# Reading a Nanobody Interface, One Change at a Time

The target is the bacterial ribosomal subunit interface protein, possibly one domain of it.

Target sequence, numbered straight through: MHLSIFTKKLTDIEKDLLETYLKTKTPRLEKFLTEFDEDAVKLQVIAEKFINKNAYKVEMILEIPKIGNKPLCASEDSRDLQKAVDLAKDKLVEQIKKGMDLLHHQNQRAT

Starting nanobody, numbered the same way: DVQLVESGGGLVQAGGSLRVSCAASGRTASTYDMGWFRQAPGKEREFVAAIRSGERITYYADSVKGRFTISRDSAKNTVYLQMNSLKPEDTAVYYCAAIRELRSYGIDSASKYNYWGQGTQVTVSS

Predicted starting complex, target first:
Amino acid sequence: MHLSIFTKKLTDIEKDLLETYLKTKTPRLEKFLTEFDEDAVKLQVIAEKFINKNAYKVEMILEIPKIGNKPLCASEDSRDLQKAVDLAKDKLVEQIKKGMDLLHHQNQRAT
Amino acid sequence: DVQLVESGGGLVQAGGSLRVSCAASGRTASTYDMGWFRQAPGKEREFVAAIRSGERITYYADSVKGRFTISRDSAKNTVYLQMNSLKPEDTAVYYCAAIRELRSYGIDSASKYNYWGQGTQVTVSS
Repeated sequence: MHLSIFTKKLTDIEKDLLETYLKTKTPRLEKFLTEFDEDAVKLQVIAEKFINKNAYKVEMILEIPKIGNKPLCASEDSRDLQKAVDLAKDKLVEQIKKGMDLLHHQNQRAT
Repeated sequence: DVQLVESGGGLVQAGGSLRVSCAASGRTASTYDMGWFRQAPGKEREFVAAIRSGERITYYADSVKGRFTISRDSAKNTVYLQMNSLKPEDTAVYYCAAIRELRSYGIDSASKYNYWGQGTQVTVSS
């Protein structure tokens, strides 16, 4: 899986926390995606700090071959950067599970 | 301990594409975090993109997100910057930079990089 990280208004410490934390979480996504070529699976993570609200928004955009005609997207806000990551990841996992179920049903019918 | 040589710069029309390369010399080049920076006349050097050593983790400046792609060919000790949908604002000297495989929370900061190439000119005409 290719991981692209994009940040807006995060401090250097927050950027390091984000990367370190994502490394502990991306294996949880990858285990649902083992049937795909690693080079074809792309995850973008976008984290923005809203200073006036003292909050973070984390968006995850996942491109997977053969699942739908557009990337899977999940976005969550929290005052805690790690919690925003967890919430967005959990939403993305649910979308992956639904997309995989649909793909496997289609393959069963296509025989 | 690493020497960096950029190539592939040139003149291209707006909306076009260009690929710049950074050839690294030395047996440890694949163990470096690598970055692309650019400098337009009269401006400070700005971050463009970076790639972590030994990992599939990349970073991009907001101004190039979705248009530029950084990649590494470890067999050739080369880092590429594929530039698509080029704009006149992308006109600059593009510099390749390297830092040893230190986990650095300043990967987008030019001051953190120890090794620099001489640059390659990219000119985007309207």

Everything here about structure or binding is computed from models, and none of it has been tested at the bench.

## The CDR2 and CDR3 loops

Let's begin with I57H + Y105H. Against the target, this candidate is predicted to perform worse than the reference, which is the starting nanobody. I57 sits in CDR2 and Y105 in CDR3, both on the binder. A greasy side chain and an aromatic one each give way to histidine, which is more polar than isoleucine. The model finds no dependable placement for either version, so contacts cannot explain the drop. The reference stays.

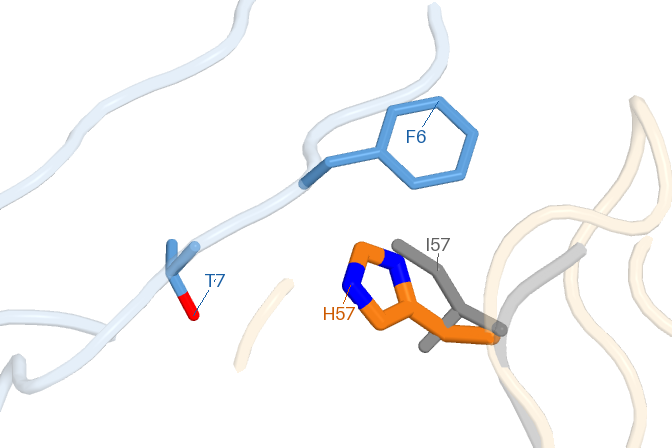
Close-up of I57H, old side chain gray, new one orange and target residues F6 and T7 blue, with the old binder laid onto the new pose. Each close-up shows one of several predicted models, with close polar atoms joined by dashes; the discussion ignores those that don't recur across predictions.

Next, T58M + Y59F, two neighbors in CDR2. The pair is predicted to weaken binding to the target. Methionine replaces a small side chain that carries a hydroxyl, and phenylalanine keeps tyrosine's ring but drops its hydroxyl. So both changes remove hydrogen-bonding ability, which may be part of the cost. With neither version reliably placed, that remains a guess, and the two effects cannot be separated. We keep the starting nanobody.

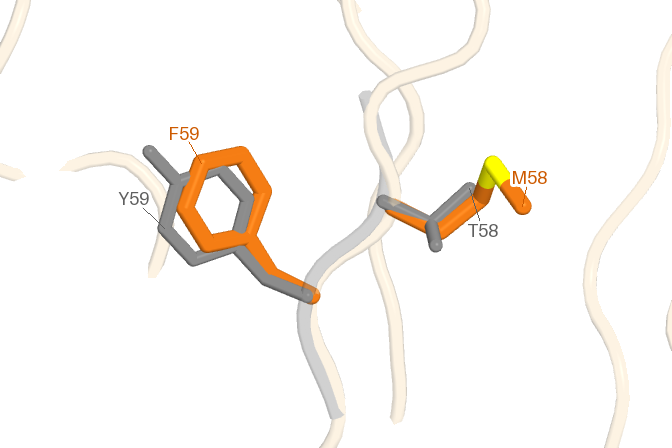
Close-up of T58M and Y59F, with the old binder laid onto the new pose and no target residue close enough to be drawn.

Now a single change in CDR2. Summary line: R56Y and predicted binding to the target. Direction: downward. The binder trades a long, positively charged side chain for an aromatic one with no charge. Because the model does not settle on where R56 or Y56 sits against the target, we can't say which contact, if any, is lost. R56 remains in the reference.

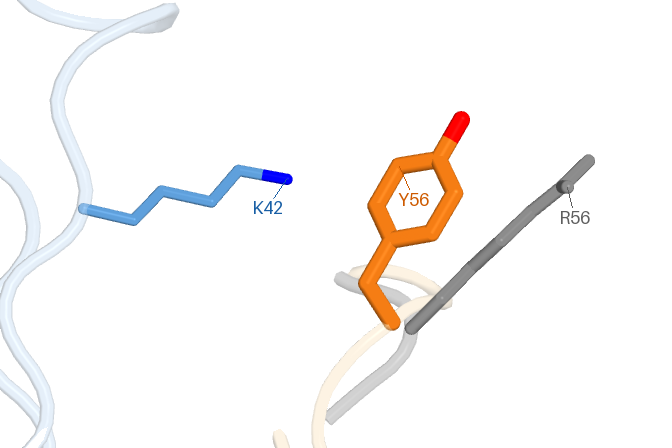
Close-up of R56Y near target residue K42, with the old binder laid onto the new pose.

Swap in I57T + Y59F and the binder ends up, by prediction, a weaker binder. Threonine at 57 is smaller and more polar than isoleucine, while phenylalanine at 59 again removes a hydroxyl. The modeled placement is too uncertain to assign either residue a partner on the target. Since the changes arrive together, neither can be blamed alone. The starting nanobody carries on.

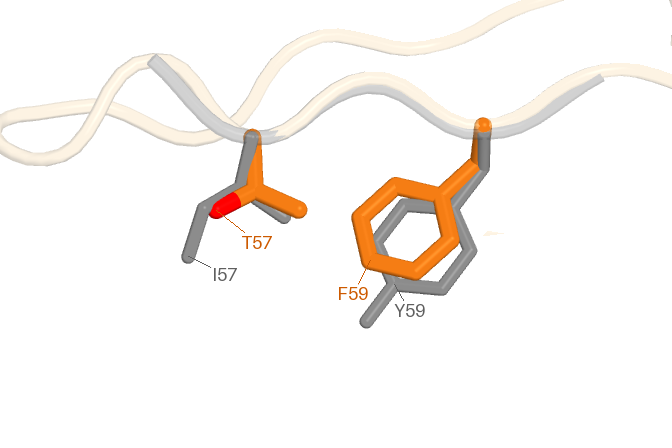
Close-up of I57T and Y59F, with the old binder laid onto the new pose and no target residue close enough to be drawn.

Then Y59A, alone this time. Against the target, the Y59A variant is predicted to perform worse than the reference. Alanine removes the whole aromatic ring along with its hydroxyl, leaving a very small side chain. That loss of surface is a reasonable suspect, though the model shows no trustworthy contact before or after. What we do learn is that this change costs something by itself. Y59 stays.

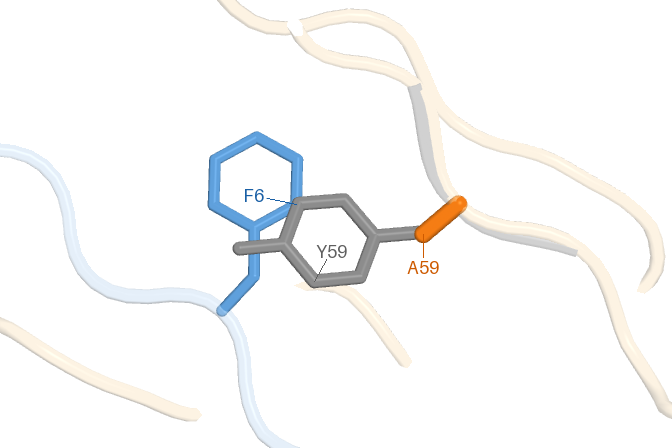
Close-up of Y59A near target residue F6, with the old binder laid onto the new pose.

## The far side of CDR3

We move to D108N, in the binder's CDR3. It is predicted to weaken binding to the target. Asparagine is almost the same size as aspartate but carries no negative charge, so the lost charge is the natural suspect. Without a dependable placement, we cannot name a target residue that misses it. D108 is kept.

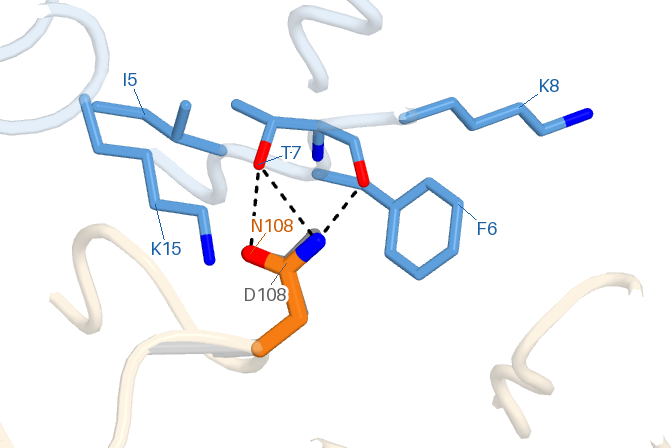
Close-up of D108N near target residues I5, F6, T7, K8 and K15, with the old binder laid onto the new pose.

Back to a pair spanning two loops. Summary line: I57E + Y105T and predicted binding to the target. Direction: downward. In CDR2, glutamate puts a negative charge where isoleucine was greasy; in CDR3, threonine replaces a large aromatic side chain with a small polar one. Both are drastic changes of character, but no reliable contacts exist to tell us which matters. The reference is unchanged.

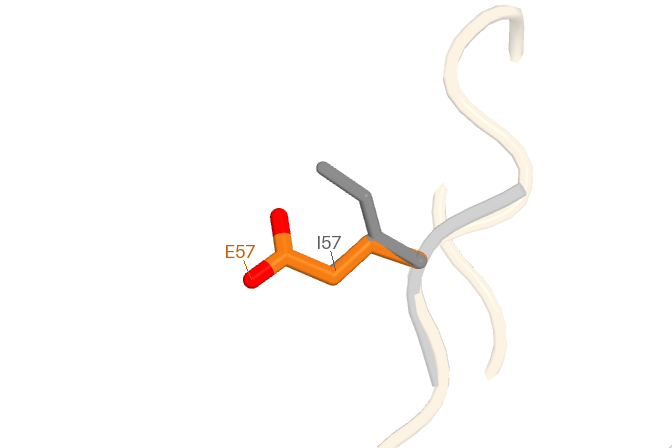
Close-up of I57E, with the old binder laid onto the new pose and no target residue close enough to be drawn.

Swap in G106F + D108H and the binder ends up, again by prediction, a weaker binder. Glycine has no side chain, so phenylalanine adds a bulky ring to CDR3, while histidine takes away the aspartate's negative charge. The model leaves both residues without a settled position on the target, so the contacts offer no explanation. The starting nanobody remains in place.

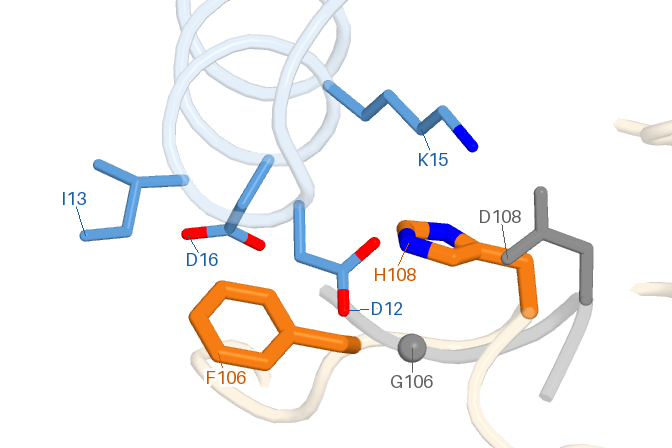
Close-up of D108H and G106F near target residues D12, I13, K15 and D16.

The same two positions come up with different side chains: G106Y + D108W. Against the target, this variant is predicted to perform on par with the reference. Two large aromatics enter CDR3, and a negative charge leaves. A gain at one position could be hiding a loss at the other, but neither is tested alone here, and the placement is too unsure to help. With no predicted gain, the candidate is not carried forward.

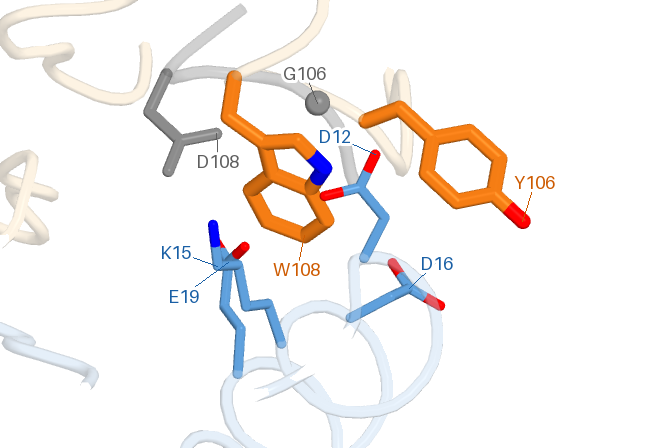
Close-up of D108W and G106Y near target residues D12, K15, D16 and E19.

## CDR2 and CDR3 side by side

Here is R56Y + Y105G. Together the changes are predicted to strengthen binding to the target by a large margin. The model now places the binder with confidence. In CDR2, Y56 rests against the target's H2, and its backbone hydrogen-bonds with the backbone of L3. In CDR3, the backbone of G105 hydrogen-bonds to D16 on a target helix.

Recall that R56Y alone is predicted to be worse in this same background. So the tyrosine is not enough by itself; it may depend on glycine at 105, but Y105G is never tried alone. This candidate becomes the reference.

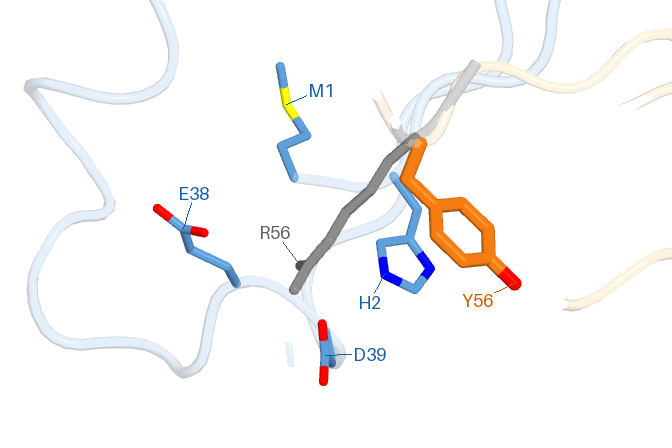
Close-up of R56Y near target residues M1, H2, E38 and D39.

From this new reference comes Y56M + R103N. Summary line: predicted binding to the target. Direction: downward, and steeply. Before the changes, Y56 touches H2 and pairs through its backbone with L3, while R103 in CDR3 only grazes D16. Afterward the model no longer places either residue reliably. Methionine lacks tyrosine's aromatic ring, and asparagine lacks arginine's positive charge, which would suit acidic D16. Either loss could contribute. The reference keeps Y56 and R103.

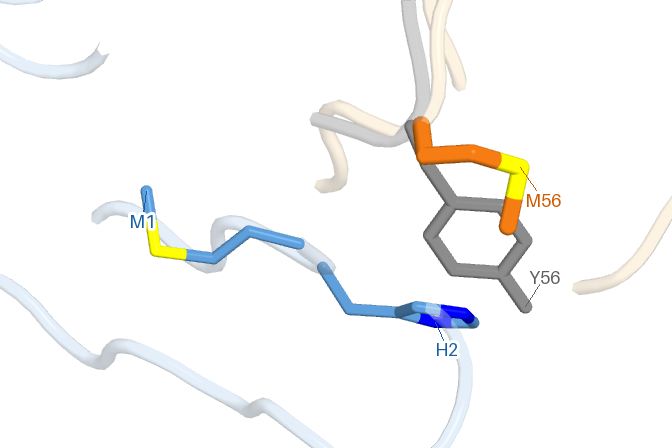
Close-up of Y56M near target residues M1 and H2.

Swap in R52Y + S104H and the binder ends up, by prediction, a far weaker binder. In the reference, R52 of CDR2 forms a salt bridge with the target's E19. S104 of CDR3 hydrogen-bonds through its side chain to D16 and to the backbone of K15 and D16; its own backbone also bonds to D16, and it touches E19. In the candidate, none of this is dependably placed. Tyrosine cannot replace arginine's charge opposite E19, a likely cost, but histidine's share is unknown. Both changes are dropped.

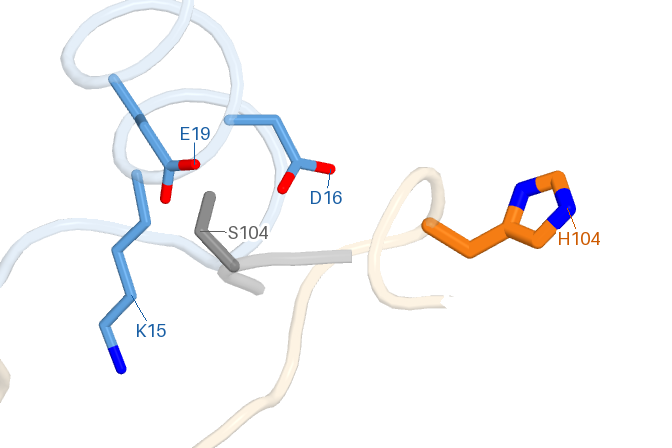
Close-up of S104H near target residues K15, D16 and E19, with the variant laid onto the earlier design's pose.

S104A tests position 104 by itself. Against the target, the S104A variant is predicted to perform better than the reference. The serine side chain's hydrogen bonds go, yet the backbone bond to D16 remains, and A104 now nestles against K15 and E19. One inference is that a small, nonpolar side chain fits here without needing polar partners. It's a useful caution: more hydrogen bonds on paper do not guarantee a better prediction. A104 joins the reference.

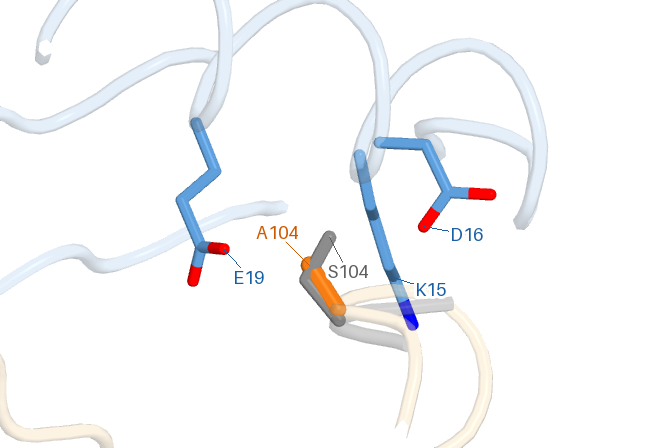
Close-up of S104A near target residues K15, D16 and E19.

## CDR1 and the start of CDR3

A29F + I99T is predicted to strengthen binding to the target. Position 29 lies in CDR1 and position 99 near the start of CDR3. The first gains a large aromatic ring; the second swaps a greasy side chain for a smaller, more polar one. Neither position holds a steady contact with the target before or after, so the interface does not explain the gain. Nor can we divide the credit. Both changes enter the reference.

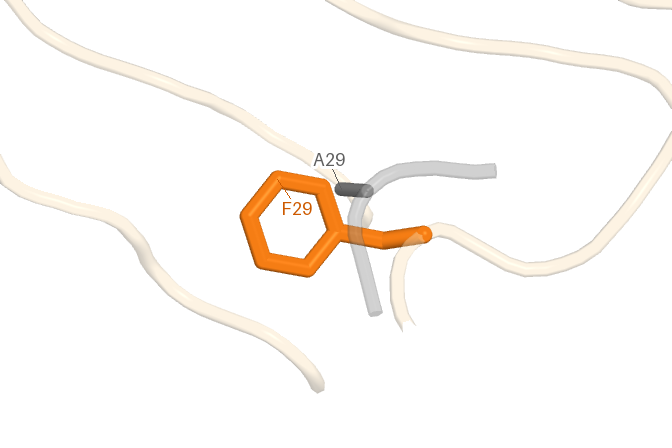
Close-up of A29F, with no target residue close enough to be drawn.

## Position 57 and its neighbors

Now I57M, alone. Summary line: predicted binding to the target. Direction: downward, by a large margin. In the reference, I57 lies against the target's L3, I5 and K23. M57 keeps L3 and K23 but trades I5 for E19. Losing a greasy partner and gaining an acidic one may be part of the cost. Elsewhere, the binder's D62 gains contact with K8, while its D108 comes near D12, two negative charges close together. I57 stays.

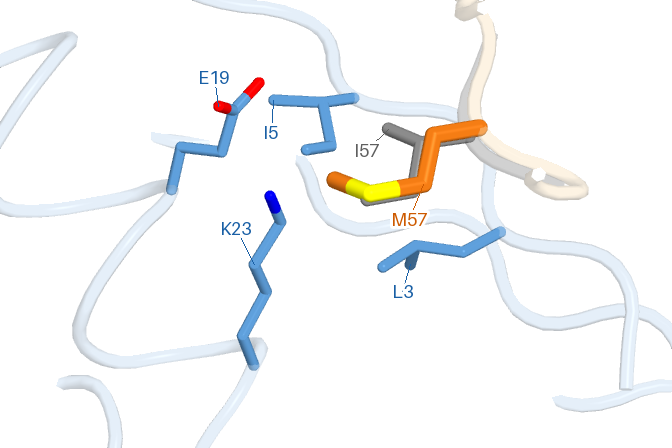
Close-up of I57M near target residues L3, I5, E19 and K23.

Finally, swap in I57P + G105T and the binder ends up, by prediction, a far weaker binder. The reference has I57 against L3, I5 and K23, and the backbone of G105 bonded to D16. The model places neither replacement dependably. Proline is more rigid than isoleucine, and threonine adds a side chain where glycine has none; either could disturb the fit, but the pair does not say which. Neither is adopted.

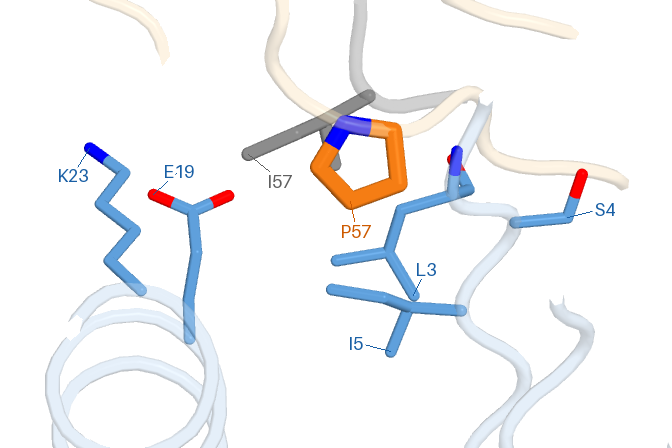
Close-up of I57P near target residues L3, S4, I5, E19 and K23, with the variant laid onto the earlier design's pose.

The overall best is therefore the A29F + I99T candidate, which also carries R56Y, Y105G and S104A. It is predicted to bind far better than the starting nanobody.

Final nanobody: DVQLVESGGGLVQAGGSLRVSCAASGRTFSTYDMGWFRQAPGKEREFVAAIRSGEYITYYADSVKGRFTISRDSAKNTVYLQMNSLKPEDTAVYYCAATRELRAGGIDSASKYNYWGQGTQVTVSS

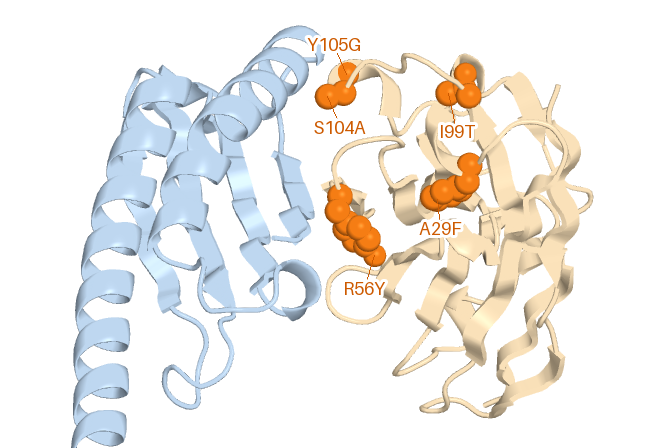
The whole final complex, target pale blue and binder pale orange, with side chains that differ from the start shown as orange spheres.

## What this target wants from a binder

The predictions favor a CDR2 that runs along the target's first strand. Y56 meets H2, and the backbones of Y56 and T58 bond with that strand. At 57, they favor keeping isoleucine against L3 and I5: every replacement tried does worse, though only methionine is tested alone. At 59, keep the tyrosine, which touches I5 and hydrogen-bonds to E19; alanine alone is predicted to hurt.

Charge matters on the helices. The final model pairs R52 with E19, E55 with K23, and R103 with D16. The predictions favor keeping R52 and R103, although each is tested only alongside another change.

In CDR3, they favor a small alanine at 104 and, more tentatively, glycine at 105, where both backbones bond to D16. Avoid assuming that Y56 works without G105, or that D108 can lose its charge freely: D108N is predicted to hurt in the starting background. And leave room for changes like A29F + I99T, whose predicted benefit the contacts cannot explain.